# Redesigning a minibinder against a Phragmitibacter flavus 3D domain-containing protein

The target is a 3D domain-containing protein from Phragmitibacter flavus, possibly just one domain of it.

Target sequence: MGRLVLGFCLIGWLTGCGRSLPPFEPPMQRAPFQQVRATAYTHSERDHWKYGRRSALGTPLRAGEMNSAAADWSRWPAGTVFRVMETGQLYQVDDYGWALSGTNTIDLYKPDRSQMNAWGVRRVNLQILHWGDPRESWRVLYPRREHKHVARMLKQMR

Starting minibinder: QKFTARNATRKEFEYMLMWLEGYVEMGKSVELLIDDISVYLQVVHGLSKKEAKREAREVYKLLEREYERRRRQ

Backbone model:
């Protein structure tokens, strides 16, 4: 689970991933429409095609009618559903990552590297259709609290 | 127990009304808003696609009525 949280933080981060978190950004106010920075991620199919690419919830990472997204769960709890207004695509938060903890960046799952690279980094307008249950997020995160990026989220969910 | 447009909670209804207001402001189509309501009903209330679309259209009628009522004030 935690190993897949950092899908773009491969071998080169072994010494640094657990030690230095991104700078903390002030949380956005909750609203049905929000403007955010959106990045993209994928999981190498060659390395894990048999074992599936799994979210932090243990479900398969999805690309289709509903798409997986990673975020800081203290800001967008797991289960949050949003539409990226610029593309019309629907996403559900089911993942998190080291580089996202304490930030207002969301990370959009793409099924391959080409689509990930084509996305780059953009500011997008979200329509939040449903806010996930923070108690469910807590239940999933609490057993993983020894990891600093998870501890940061848990502290903010109090 | 089963969602219908008539039993939407006040909180749900007010939230969806904010969607309508935003869509009007941005010039987005009514059909996209109905699709959003349908998605919400499928995700949150477990309705099938067919049920969700039907109820989403009914919710929209209620939202439009309330939106116009507030504008006349």

All structures and effects on binding here are computed, not measured, and reflect how a structure prediction model scores the interface.

## Round 1: aspartate 35 to asparagine

Asp35, in the binder's second helix, forms a salt bridge with the target's Arg83. Changing it to asparagine is predicted to be strongly deleterious, so the starting design stays.

The model can no longer place the binder with confidence. Asparagine has nearly the same shape as aspartate but no charge, which suggests that the attraction to Arg83 is what matters.

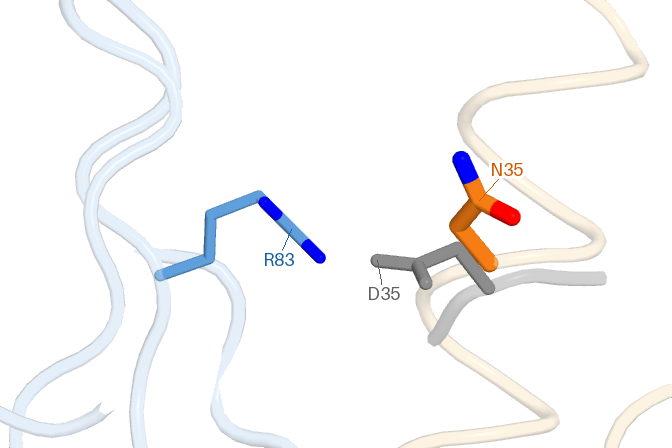
Aspartate 35 to asparagine beside the target's Arg83, with the old side chain in gray, the new one in orange and the target in blue. The close-ups each come from a single predicted structure, whose polar contacts are dashed; the text goes by what most predictions agree on, which may be fewer bonds.

## Round 2: tyrosine 15 to isoleucine

Tyr15, in the binder's first helix, rests against the target's Pro32 and hydrogen bonds to Trp131 and the backbone of Ile128. With isoleucine here, the design is predicted to bind much more weakly, and the replacement is dropped.

No reliable binding mode emerges. Isoleucine branches close to the backbone and may fit this spot poorly, but one replacement cannot show whether the lost contacts or the new shape is responsible.

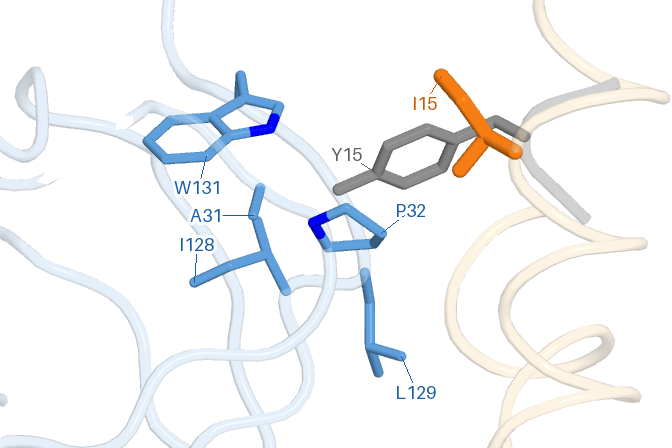
Tyrosine 15 to isoleucine, with the target's Pro32, Ile128 and Trp131.

## Round 3: methionine 26 to aspartate

The binder's Met26, in the first helix, lies against the target's Phe33. Aspartate in its place is expected to hurt badly and is not kept.

The binder's position becomes uncertain. A short, charged side chain probably cannot cover an aromatic ring as methionine does, and would give up surrounding water for little return.

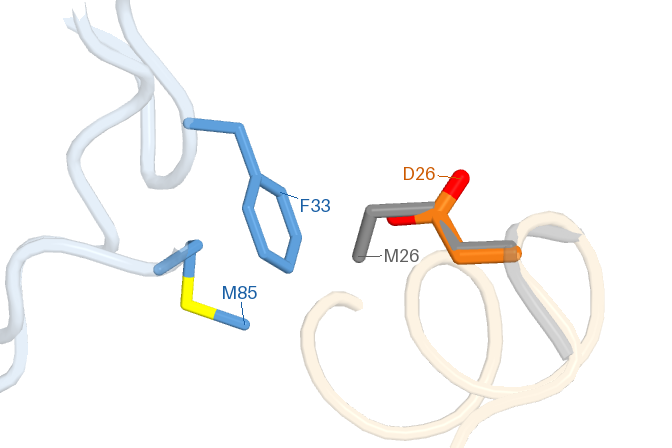
Methionine 26 to aspartate, with the variant laid onto the earlier pose near the target's Phe33 and Met85.

## Round 4: lysine 11 to glutamate

Lys11, in the binder's first helix, has no consistent contact with the target. Reversing its charge with glutamate is predicted to be beneficial, and this becomes the best design so far.

Glu11 makes no lasting contact either, so the contacts do not explain the gain. Longer-range electrostatics or a steadier helix could contribute.

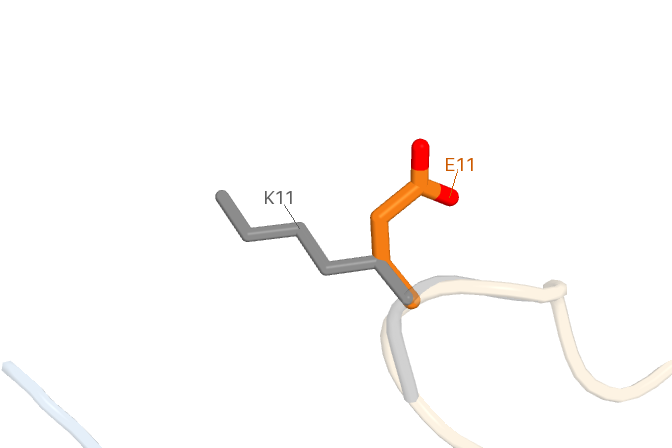
Lysine 11 to glutamate, with no target residue near enough to draw.

## Round 5: aspartate 35 to phenylalanine

In the design carrying Glu11, the binder's Asp35 still pairs with the target's Arg83. Phenylalanine here is far inferior by the score, and aspartate stays.

The model finds no dependable arrangement for the complex. An aromatic ring can stack against arginine, but here it apparently cannot stand in for the negative charge, which asparagine also lacks.

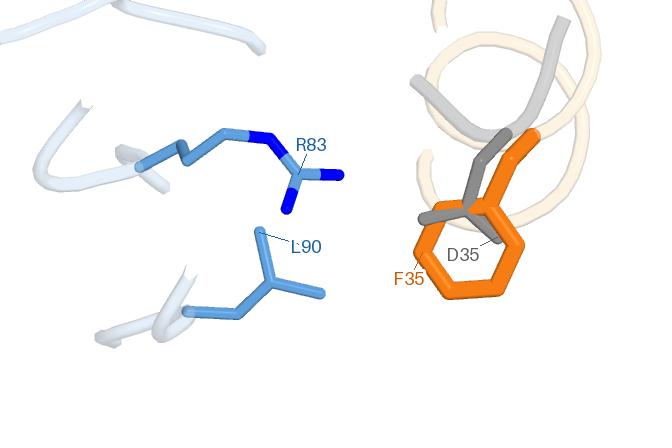
Aspartate 35 to phenylalanine, with the target's Arg83 and Leu90.

## Round 6: tyrosine 23 to phenylalanine

Tyr23, in the binder's first helix, nestles against the target's Phe33, Met85 and Gln127, and hydrogen bonds to Gln127. Changing it to phenylalanine, which removes only the hydroxyl, is predicted to boost binding. Phe23 joins Glu11 in the best design so far.

The ring keeps the same neighbors without the hydrogen bond, while the binder's Met26 and Lys28 gain contact with the target's Met85. Losing the hydroxyl may let this largely nonpolar patch close more snugly.

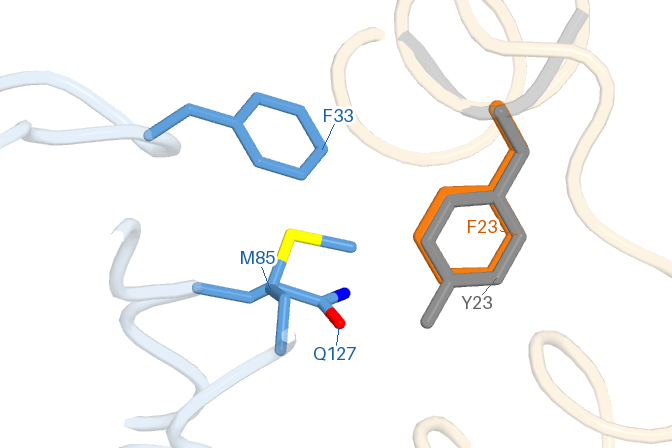
Tyrosine 23 to phenylalanine, with the target's Phe33, Met85 and Gln127.

## Round 7: aspartate 36 to serine

Asp36, in the binder's second helix, forms a salt bridge with the target's Arg83, hydrogen bonds to Gln127, and sits against Gln127 and Leu129. The serine variant is predicted to bind more tightly, so Ser36 is carried forward with Glu11 and Phe23.

Serine hydrogen bonds to Arg83 and Gln127 and still touches Leu129. The binder's Trp19 now reaches the target's Phe33 and Gln127, and the binder's Lys28 hydrogen bonds to the backbone of Met85. A small, neutral side chain is probably easier to bury here, while Asp35 still supplies a charged partner for Arg83.

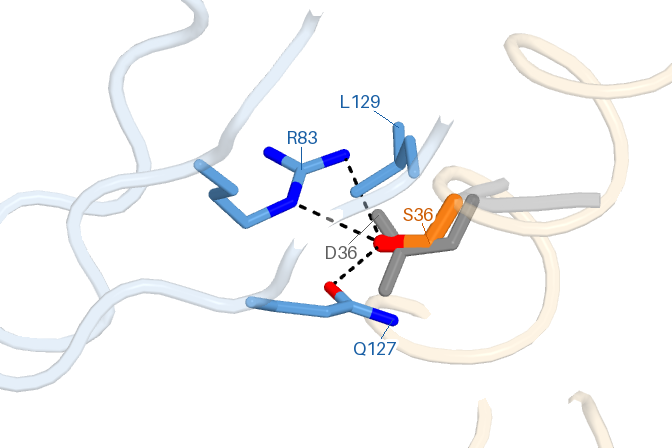
Aspartate 36 to serine, with the target's Arg83, Gln127 and Leu129.

## Round 8: valine 39 to phenylalanine

The binder's Val39, in the second helix, fits against the target's Leu90 and Leu129. Phenylalanine is predicted to diminish binding sharply and is set aside.

The model loses confidence in where the binder sits. The ring suits the leucines chemically, so the likely problem is too much bulk for the space.

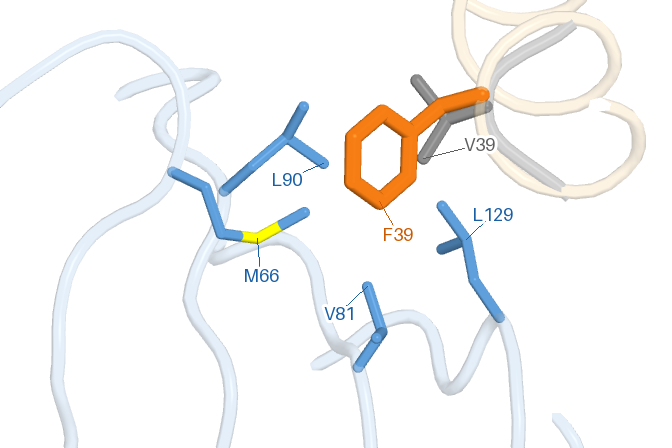
Valine 39 to phenylalanine, with the variant laid onto the earlier pose among the target's Met66, Val81, Leu90 and Leu129.

## Round 9: leucine 32 to alanine

Leu32, in the binder's second helix, leans on the target's Arg83. Trimming it to alanine is expected to hurt a great deal, so leucine remains.

Ala32 has no steady hold on the target. The binder also loses the hydrogen bond from Lys28 to the target's Met85 backbone, and the contacts of Ser36 with the target's Leu129 and of Val43 with the target's His130. Leucine may brace Arg83 and help seat the whole helix.

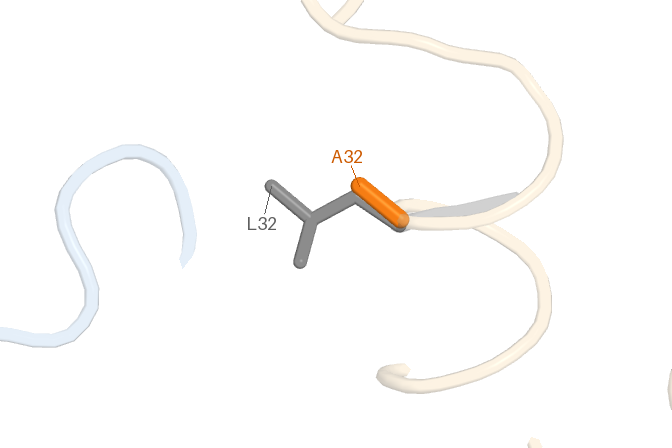
Leucine 32 to alanine, with the old binder laid onto the new pose and no target residue near enough to draw.

## Round 10: methionine 18 to arginine

Met18, in the binder's first helix, touches Pro32 in a target loop. Arginine is predicted to be neutral, and the best design so far is unchanged.

Arg18 keeps the contact with Pro32. Its hydrocarbon stem can probably do methionine's job while the charged tip stays in water.

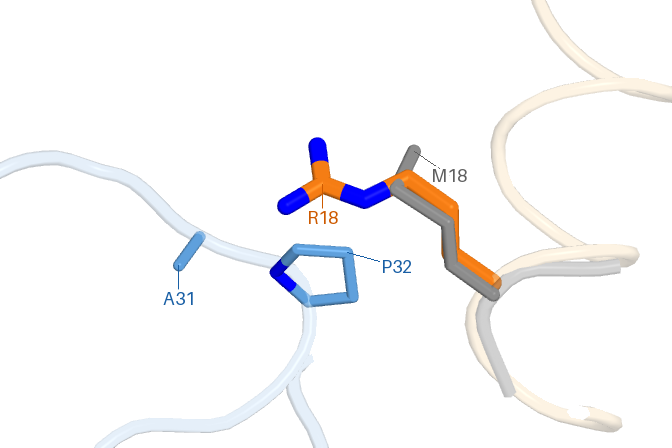
Methionine 18 to arginine, with the target's Ala31 and Pro32.

## Round 11: valine 39 to isoleucine

The binder's Val39, against the target's Leu90 and Leu129, now becomes isoleucine. The two designs are about level by the score, so valine is retained.

Ile39 touches the same leucines. The site seems to have room for an extra carbon, though not for a phenylalanine ring.

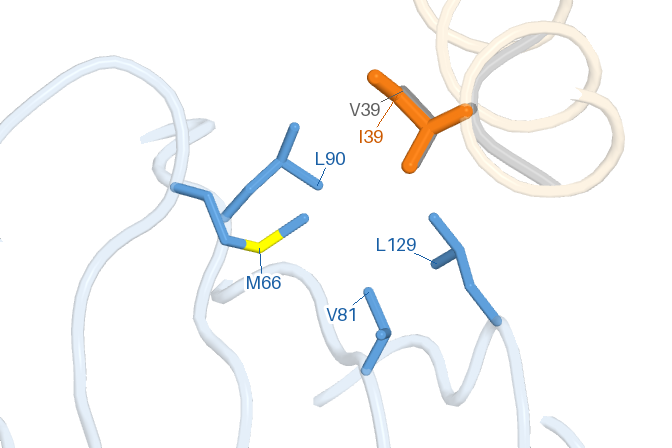
Valine 39 to isoleucine, with the target's Met66, Val81, Leu90 and Leu129.

## Round 12: methionine 18 to tryptophan

Tryptophan takes the place of the binder's Met18, next to the target's Pro32. It is expected neither to help nor to hurt, and Met18 stays.

Trp18 meets Pro32 but finds no additional partner. The position is probably open enough to hold a large ring without making use of it.

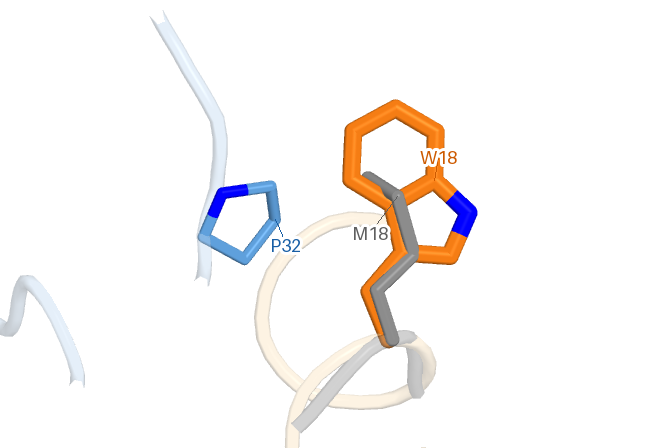
Methionine 18 to tryptophan beside the target's Pro32.

## Round 13: leucine 33 to tyrosine

Leu33, in the binder's second helix, only grazes the target's Gln127. The tyrosine variant is predicted to bind about as well and is not adopted.

Tyr33 makes no persistent target contact. The binder's Trp19 gains contact with the target's Pro32, while its Tyr15 loses the hydrogen bond to the Ile128 backbone and its Ser36 loses touch with Leu129. These changes may offset each other, or may each matter little.

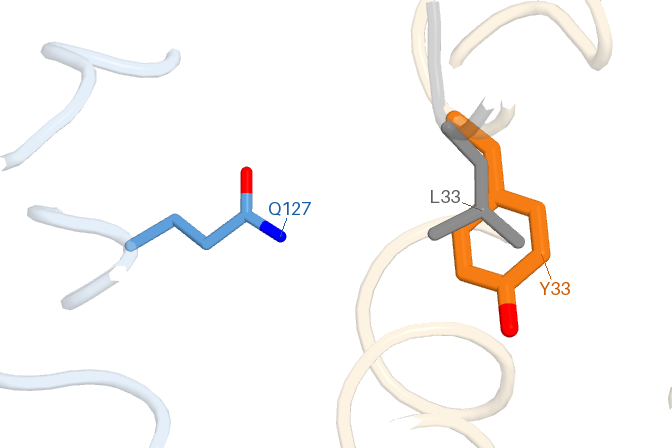
Leucine 33 to tyrosine near the target's Gln127.

## Round 14: aspartate 35 to asparagine, in the current design

The binder's Asp35, salt-bridged to the target's Arg83, is again changed to asparagine, now alongside Glu11, Phe23 and Ser36. The replacement is predicted to be highly deleterious and is discarded.

The binder shifts on the target, leaving Asn35 without a stable contact. With serine at position 36, this replacement removes the remaining acidic partner of Arg83, again pointing to a need for the charge.

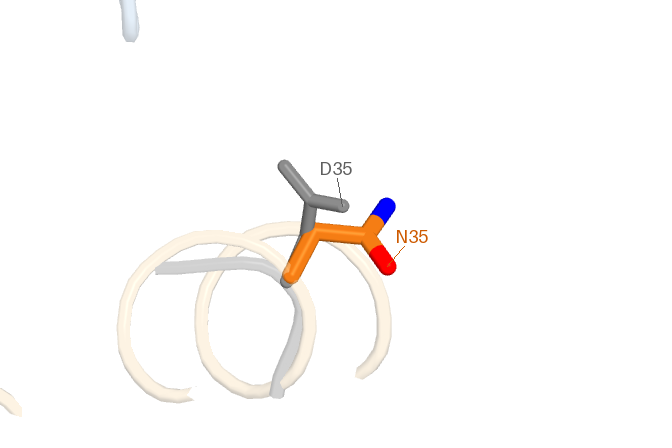
Aspartate 35 to asparagine, with the old binder laid onto the new pose and no target residue near enough to draw.

## Round 15: methionine 18 to glutamine

The binder's Met18, which contacts the target's Pro32, is exchanged for glutamine. Predicted binding is essentially unchanged, so methionine is kept.

Gln18 also rests against Pro32. Charged, aromatic and polar replacements all fare alike, suggesting that this contact needs reach more than any particular chemistry.

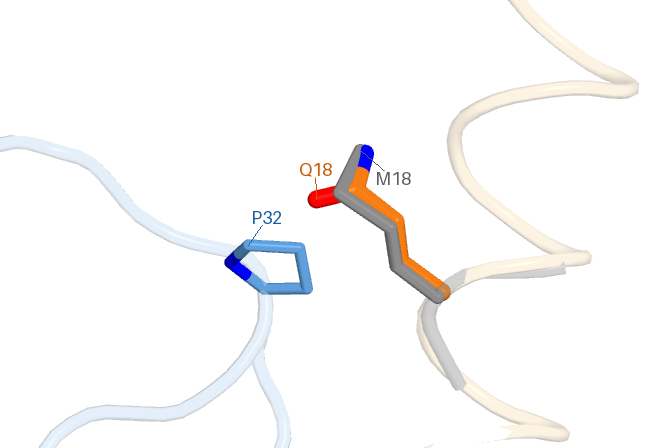
Methionine 18 to glutamine beside the target's Pro32.

## Round 16: phenylalanine 23 to arginine

The binder's Phe23 sits among the target's Phe33, Met85 and Gln127. With arginine here, the design is predicted to bind far more weakly, and Phe23 stays.

The model cannot settle on a bound position. Arginine would bring a positive charge into a largely nonpolar patch near the target's own Arg83. This fits the earlier preference for phenylalanine over the more polar tyrosine.

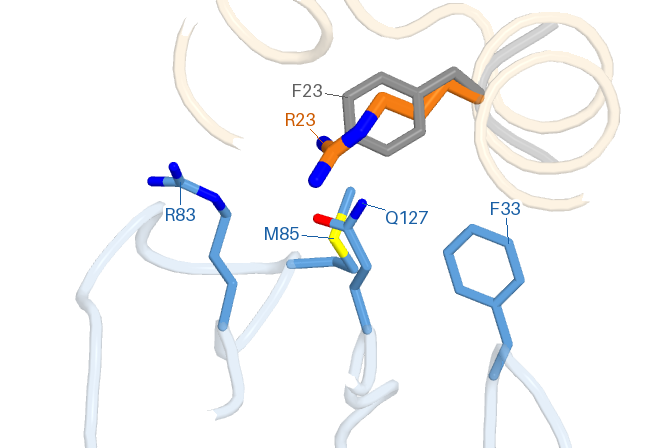
Phenylalanine 23 to arginine, with the variant laid onto the earlier pose among the target's Phe33, Arg83, Met85 and Gln127.

## Round 17: tyrosine 15 to phenylalanine

The binder's Tyr15 contacts the target's Pro32 and hydrogen bonds to Trp131 and the Ile128 backbone. Phenylalanine is predicted to be neutral and is not carried forward.

Phe15 holds on to Pro32 but makes neither hydrogen bond. Those bonds apparently add little net benefit, perhaps because water can satisfy the same groups.

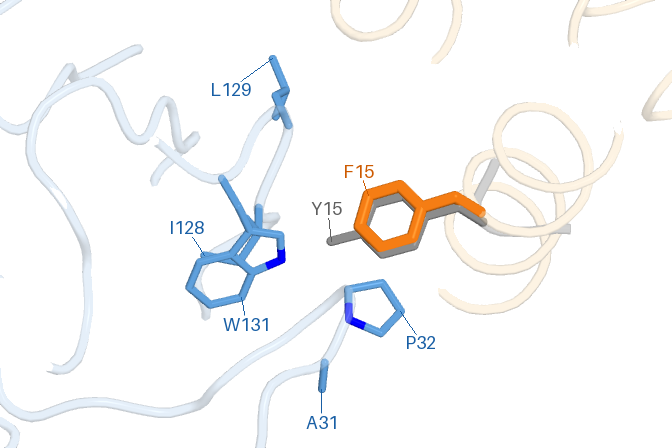
Tyrosine 15 to phenylalanine, with the target's Pro32, Ile128 and Trp131.

## Round 18: tyrosine 15 to glutamine

Glutamine replaces the binder's Tyr15, the partner of the target's Pro32, Ile128 and Trp131. The variant is comparable by the score, and tyrosine remains.

Gln15 merely brushes the target's Leu129, so even the ring seems dispensable in this design. Isoleucine's poor showing may reflect its branched shape, or the starting design's lower tolerance for change. The contacts do not settle which.

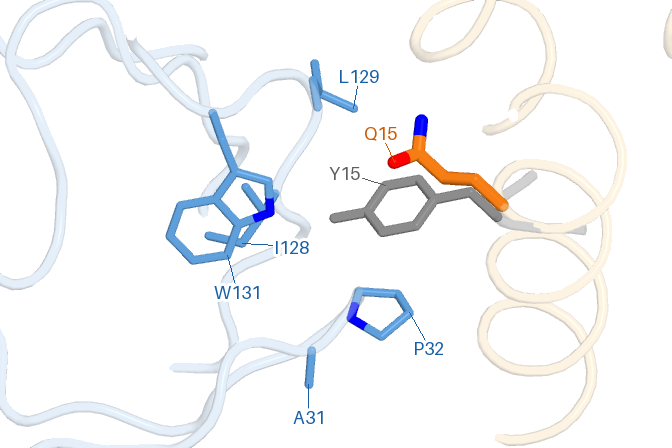
Tyrosine 15 to glutamine, with the target's Pro32, Ile128, Leu129 and Trp131.

## The final design

The best design overall combines lysine 11 to glutamate, tyrosine 23 to phenylalanine and aspartate 36 to serine. It is far superior to the start by the score, and its interface is predicted with confidence.

Final minibinder: QKFTARNATREEFEYMLMWLEGFVEMGKSVELLIDSISVYLQVVHGLSKKEAKREAREVYKLLEREYERRRRQ

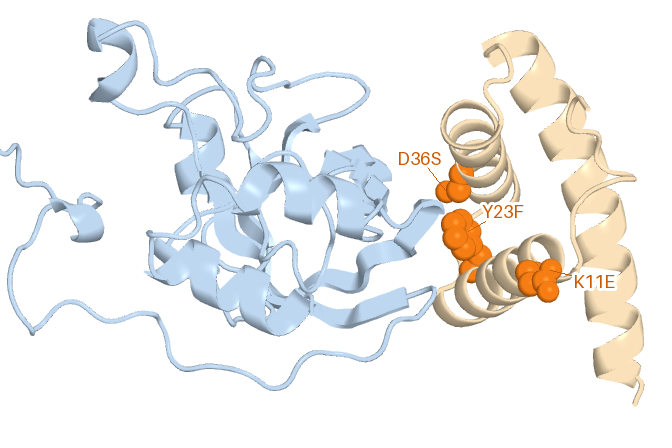
The final complex, with the target in pale blue, the binder in pale orange and the side chains that differ from the start as orange spheres.

## What this target wants from a binder

Around the target's Arg83, the predictions favor a negative charge at binder position 35, leucine's bulk at 32, and a small, neutral hydrogen-bonding residue such as serine at 36. Against the target's Phe33 and Met85, they favor nonpolar side chains: phenylalanine at 23 and methionine at 26. Between the target's Leu90 and Leu129, position 39 suits valine or isoleucine. The binder's Trp19, Lys28, Val43, Val44 and Lys49 also contact the target, but their preferences are untested.

Glutamate is favored over lysine at binder position 11, despite making no steady contact. Position 18 accepts varied side chains, 33 accepts tyrosine, and 15 accepts phenylalanine or glutamine in the improved design.

The predictions argue against removing the charge at 35, shrinking 32 to alanine, crowding 39 with a ring, or placing arginine at 23 or aspartate at 26. Isoleucine at 15, tried only in the starting design, is also disfavored.